Biochemist: The target is the flagellar assembly factor FliW from Paenibacillus. Its sequence is: MFTCYGLKPIYSFLFFIRRLRGWRWMRLLTSRFGEVEIDKESTYIFSHGLPGFEELQQFAFLPIQEDSHFLFMQSVDQGDLAFIVTNPFEFFSDYEFDLSEAVRDELQIVKDTDVIVLSMVSVQDHIQEATVNLLAPIIINIKHKLARQIILHGSPYSIKHKLFPNNHKEDSQPGKESSTC

The starting design, a 71-residue minibinder, is: QEESSKLSYYRMTRESQRKNINYFRGLLGLKPVKEFSREELMQDLAQLIQSFVKKYGIEALKQIPGVNINL

Where does it sit?

Structural biologist: Across a broad site of hydrophobic strands and neighbouring loops rich in acidic residues. All structures and binding changes here are computed predictions, not laboratory measurements.

Biochemist: What does the binder mutation I49P do?

Structural biologist: Predicted binding is about unchanged, so the starting design remains our baseline. I49, in helix 3, rests against target I84, whereas proline has no steady partner. That contact appears dispensable.

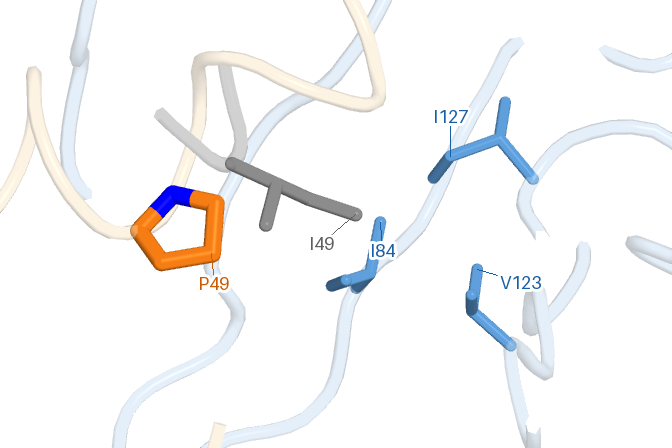
I49P near target I84, V123 and I127, with the old side chain gray, the new one orange and target residues blue. Each close-up shows one of several predicted models, with close polar atoms joined by dashes; the text follows the consensus of the predictions, so the two can differ.

Biochemist: And L30P?

Structural biologist: It ranks worse. In the loop after helix 2, leucine touches target P63 and E66, but proline keeps only E66. Its shorter reach or stiffer backbone may be responsible.

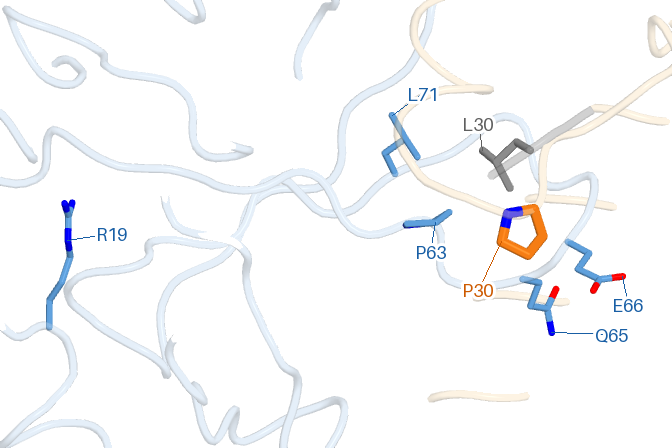
L30P near target P63, Q65 and E66.

Biochemist: What about G66S?

Structural biologist: It ranks about the same. In the binder's tail, serine keeps the backbone hydrogen bond with target V123 and trades one to Q124 for bonds to V121 and S122, apparently an even exchange.

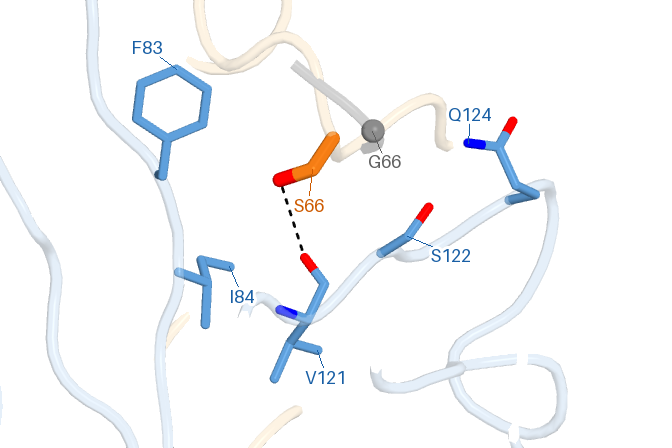
G66S beside target V121, S122 and Q124.

Biochemist: How does S16L fare?

Structural biologist: Predicted binding is improved, and this variant becomes the baseline. Serine in helix 2 has no steady partner, while leucine reaches target D112 and V115, probably burying more nonpolar surface. Binder Y9 also gains contacts with target R104, I109 and V110.

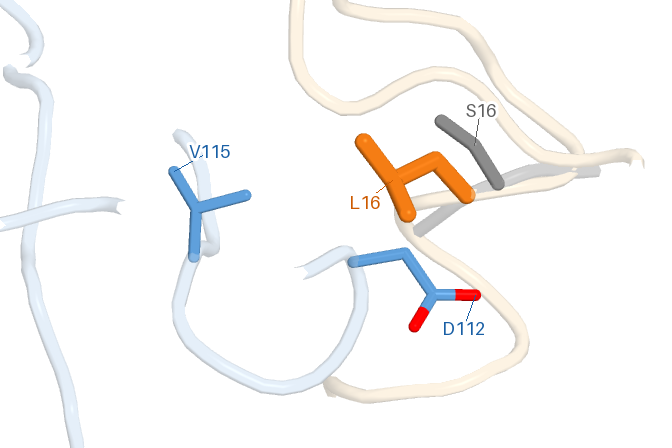
S16L beside target D112 and V115.

Biochemist: What happens with L45D?

Structural biologist: Predicted affinity falls. L45, in helix 3, nestles among target F70, I127 and F164. Aspartate loses I127 and the binder shifts position, plausibly because a charge suits this greasy patch poorly.

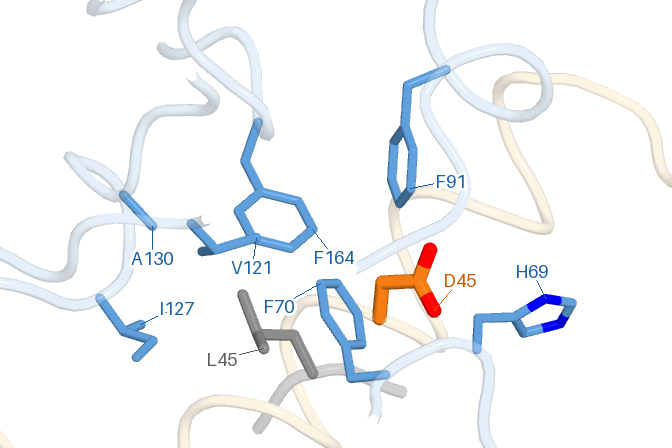
D45 from mutation L45D among target F70, I127 and F164.

Biochemist: And L45V?

Structural biologist: It ranks far worse. Valine also keeps target F70 and F164 but loses I127, suggesting that leucine's length matters as well as its hydrophobicity. The contacts don't explain why valine fares worse than aspartate.

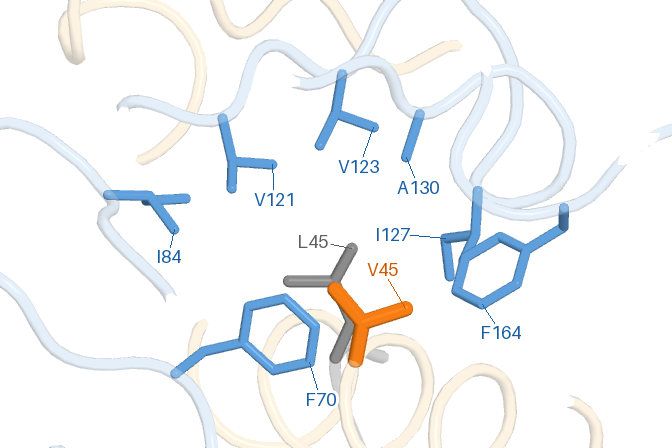
L45V among target F70, I127 and F164.

Biochemist: What about F24I/R38I/L48H together?

Structural biologist: Predicted binding is reduced, and the binder sits differently. In helix 2, I24 keeps target I116 and I142 but loses Y44, F61, L71 and L118. In helix 3, I38 trades target F91 for F164, and H48 gains hydrogen bonds but loses target F72. Lost hydrophobic packing is a likely cause, though this variant isolates no mutation.

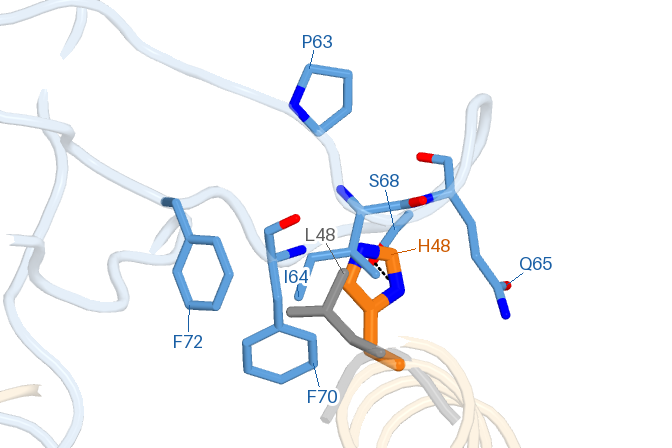
L48H near target I64, Q65, S68, F70 and F72.

Biochemist: And R38I alone?

Structural biologist: Predicted binding is essentially unchanged. Arginine lies against target F91 and hydrogen-bonds to its backbone; isoleucine touches F164 instead. That points to F24I, L48H or the combination as the previous variant's problem.

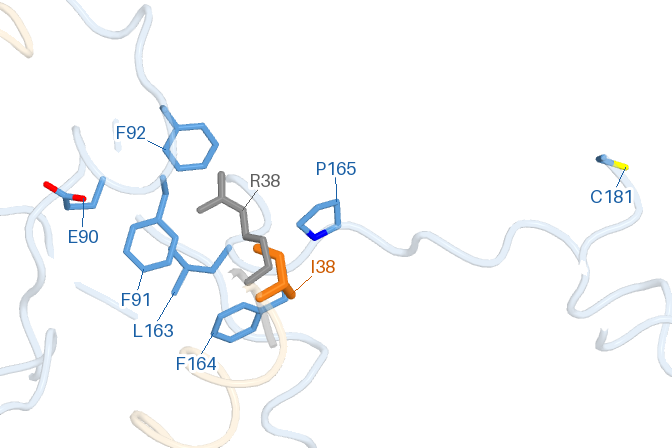
R38I near target F91 and F164.

Biochemist: How about R38Y/D44W/A60M?

Structural biologist: Predicted affinity falls sharply. Y38 preserves the contacts with target F91 and adds P165, while position 60, in helix 4, has no steady partner either way. In helix 3, W44 leans on target H69 but gives up aspartate's contact with F70 and hydrogen bonds to S68 and the H69 backbone. That loss is a plausible but unisolated cause.

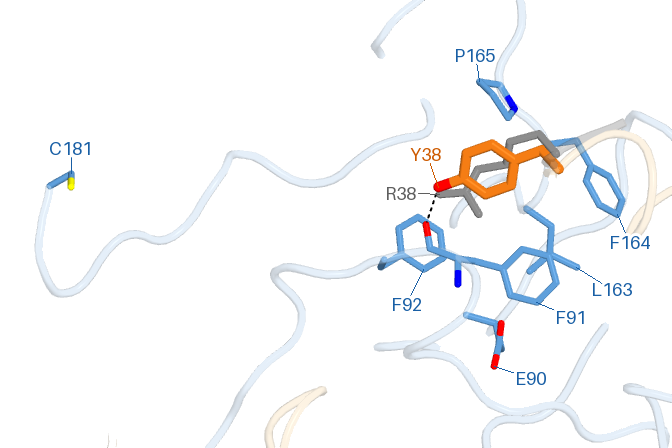
R38Y near target F91, F164 and P165.

Biochemist: What does Q17A do?

Structural biologist: It ranks worse. Q17, in helix 2, hydrogen-bonds to target N87 and the V117 backbone while fitting against F89 and I116. Alanine retains only F89, probably leaving this partly polar site underfilled.

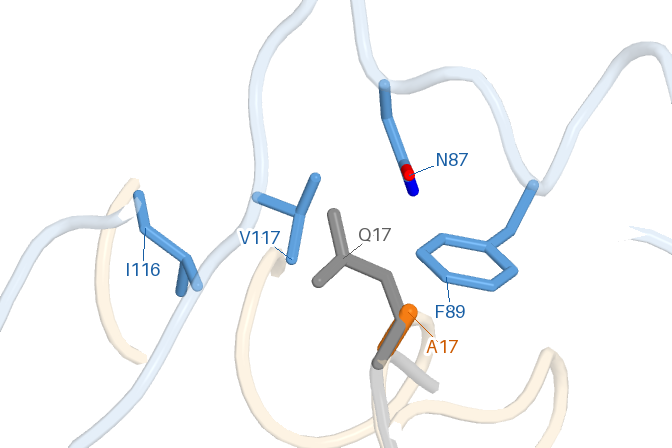
Q17A among target N87, F89, I116 and V117.

Biochemist: And M12L/L45P/Q63K?

Structural biologist: Predicted binding is reduced. L12, in the loop after helix 1, keeps methionine's contacts and adds target I139. P45 loses target I127 and may distort helix 3. In helix 4, K63 loses target D80 and the backbone bond with A82. The outcome fits the other L45 variants, but the mutations can't be separated.

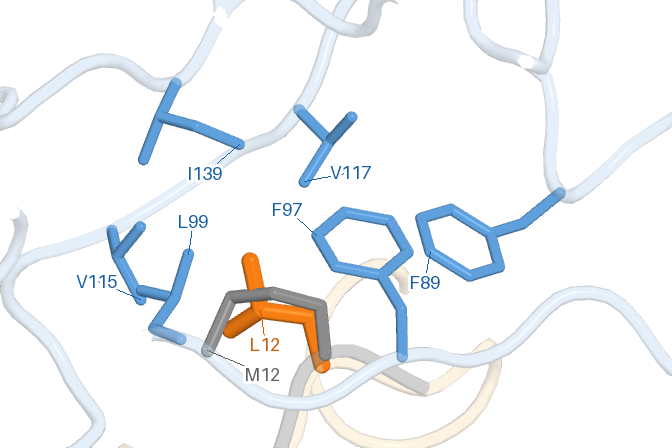
M12L among target F97, L99, V115, V117 and I139.

Biochemist: What about L7Q/I49Q/N68D?

Structural biologist: Predicted affinity falls. Q7, in helix 1, loses target D112, and Q49 moves from target I84 to V123. In the tail, D68 only grazes target Q124, where asparagine pairs its backbone with V123 and D125. A loosened tail may contribute.

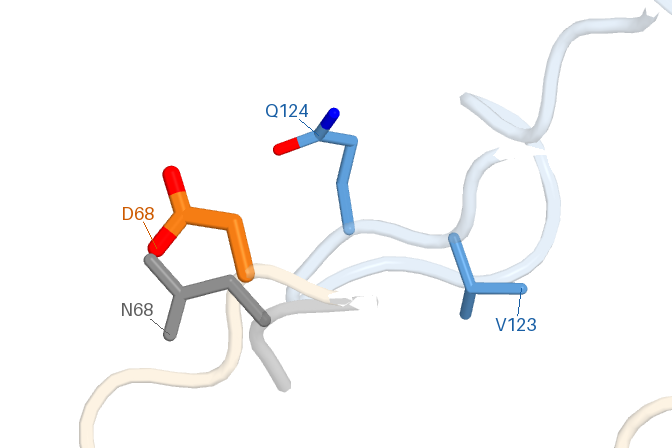
N68D beside target V123 and Q124.

Biochemist: How does Y9E/Q17I/R25V compare?

Structural biologist: It ranks worse. Y9, in helix 1, covers target R104 and I109 through D112, whereas glutamate just brushes R104. I17 keeps much of glutamine's packing without its hydrogen bonds. V25, in helix 2, loses arginine's bonds to the target backbone at E66 and S68. Any of these losses could matter.

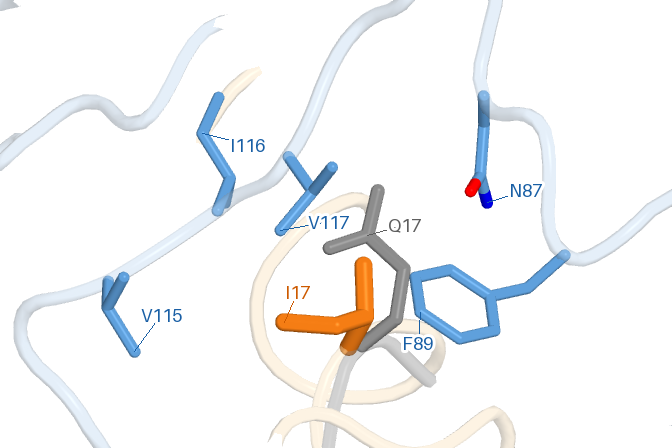
Q17I among target N87, F89, I116 and V117.

Biochemist: And E15R/Y23R/L48V?

Structural biologist: Predicted affinity rises, so all three join S16L in the baseline. In helix 2, position 15 stays without a steady partner, and R23 replaces tyrosine's contact with target I142 with a hydrogen bond to the T113 backbone. V48 keeps target I64, Q65 and F72, exchanging F70 for S68. Added positive charge may suit the acidic site, but no single mutation can take the credit.

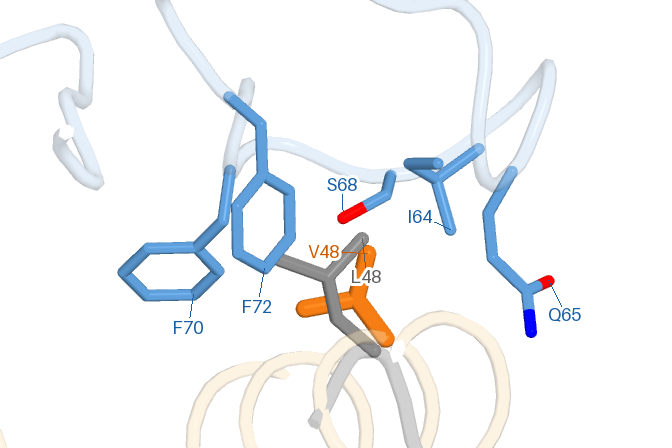
L48V near target I64, Q65, S68, F70 and F72.

Biochemist: What does R14S do?

Structural biologist: Predicted binding is about unchanged. Both residues, early in helix 2, touch target F89 and S93, so the long charged side chain seems unnecessary.

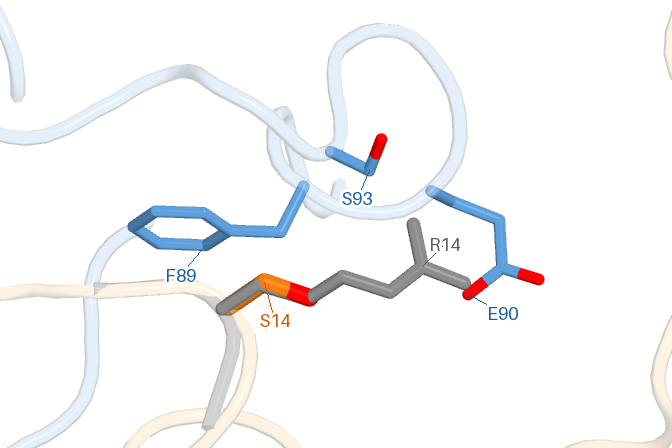
R14S near target F89, E90 and S93.

Biochemist: And K31R?

Structural biologist: It ranks about level with the baseline. This loop residue keeps its backbone hydrogen bond and salt bridge with target E66, so either positive side chain seems to serve.

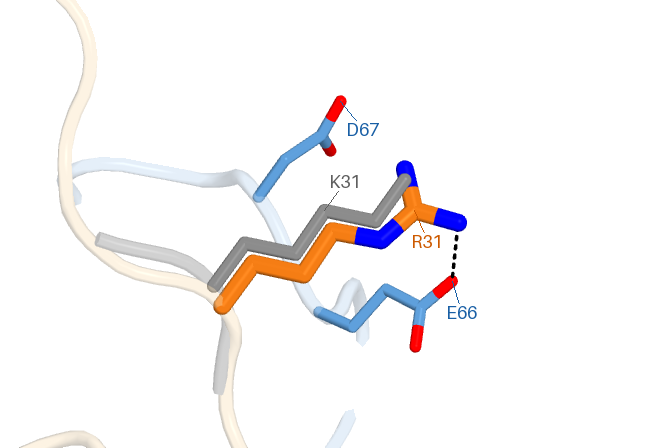
K31R beside target E66 and D67.

Biochemist: What about Q17D/F36K/M42E?

Structural biologist: Predicted affinity holds roughly steady. D17 loses target I116 and V117 but, unlike alanine or isoleucine, still hydrogen-bonds to N87, which may explain the tolerance. The other mutations could also compensate: loop residue K36 keeps target H69 and adds a bond to the D67 backbone, while E42, in helix 3, retains target Q128 and F164.

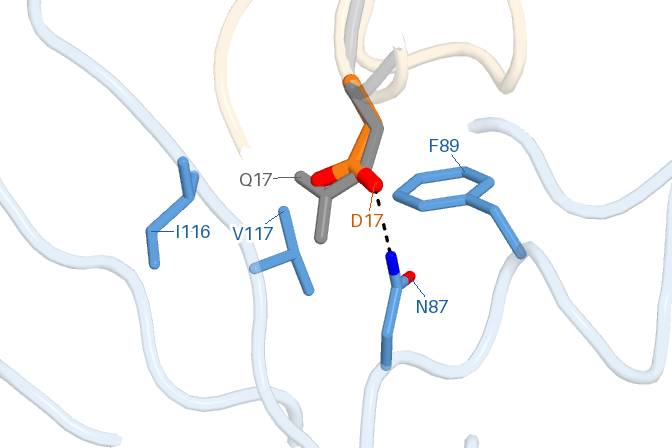
Q17D among target N87, F89, I116 and V117.

Biochemist: And N20I/Q47L/V67L?

Structural biologist: Predicted binding is essentially unchanged. I20, in helix 2, swaps hydrogen bonds to the target backbone at D112 and V115 for packing against V115 and I116. L47, in helix 3, settles onto target Q65, and L67, in the tail, adds target V123. Gains and losses may cancel.

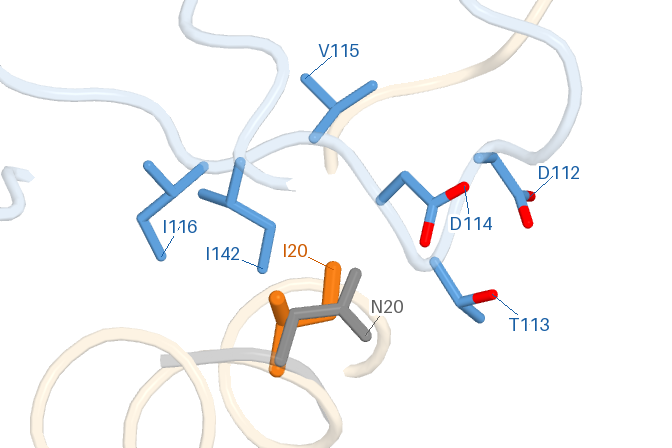
N20I near target D112, T113, V115 and I116.

Biochemist: Which design is best overall?

Structural biologist: The one carrying E15R/S16L/Y23R/L48V, which ranks far better than the start and has a confidently predicted interface. Its sequence is: QEESSKLSYYRMTRRLQRKNINRFRGLLGLKPVKEFSREELMQDLAQVIQSFVKKYGIEALKQIPGVNINL

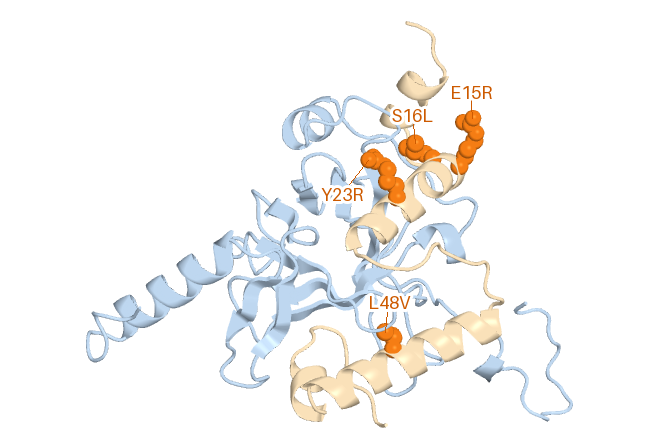
The final complex, with the target pale blue, the binder pale orange and side chains that differ from the start as orange spheres.

Biochemist: So what does this target want from a binder?

Structural biologist: The predictions most clearly favor leucine at binder position 16, against target V115; leucine at 45, reaching target I127; and leucine over proline at 30. Position 17 appears to want a polar side chain that bonds to target N87.

Combined mutations give less direct support for aromatics at binder positions 9 and 24, aspartate at 44, and the trio R15, R23 and V48. The modelled interface also rests on a hydrophobic residue at 12, a positive one at 31 facing target E66, and backbone pairing with target F97, L99, V123 and D125. Binder positions 14, 38 and 49 tolerate some change.

The predictions argue against shortening or charging L45 and against removing the polar group at 17. More tentatively, they disfavor histidine at 48, tryptophan at 44 and mutations that unpair the tail.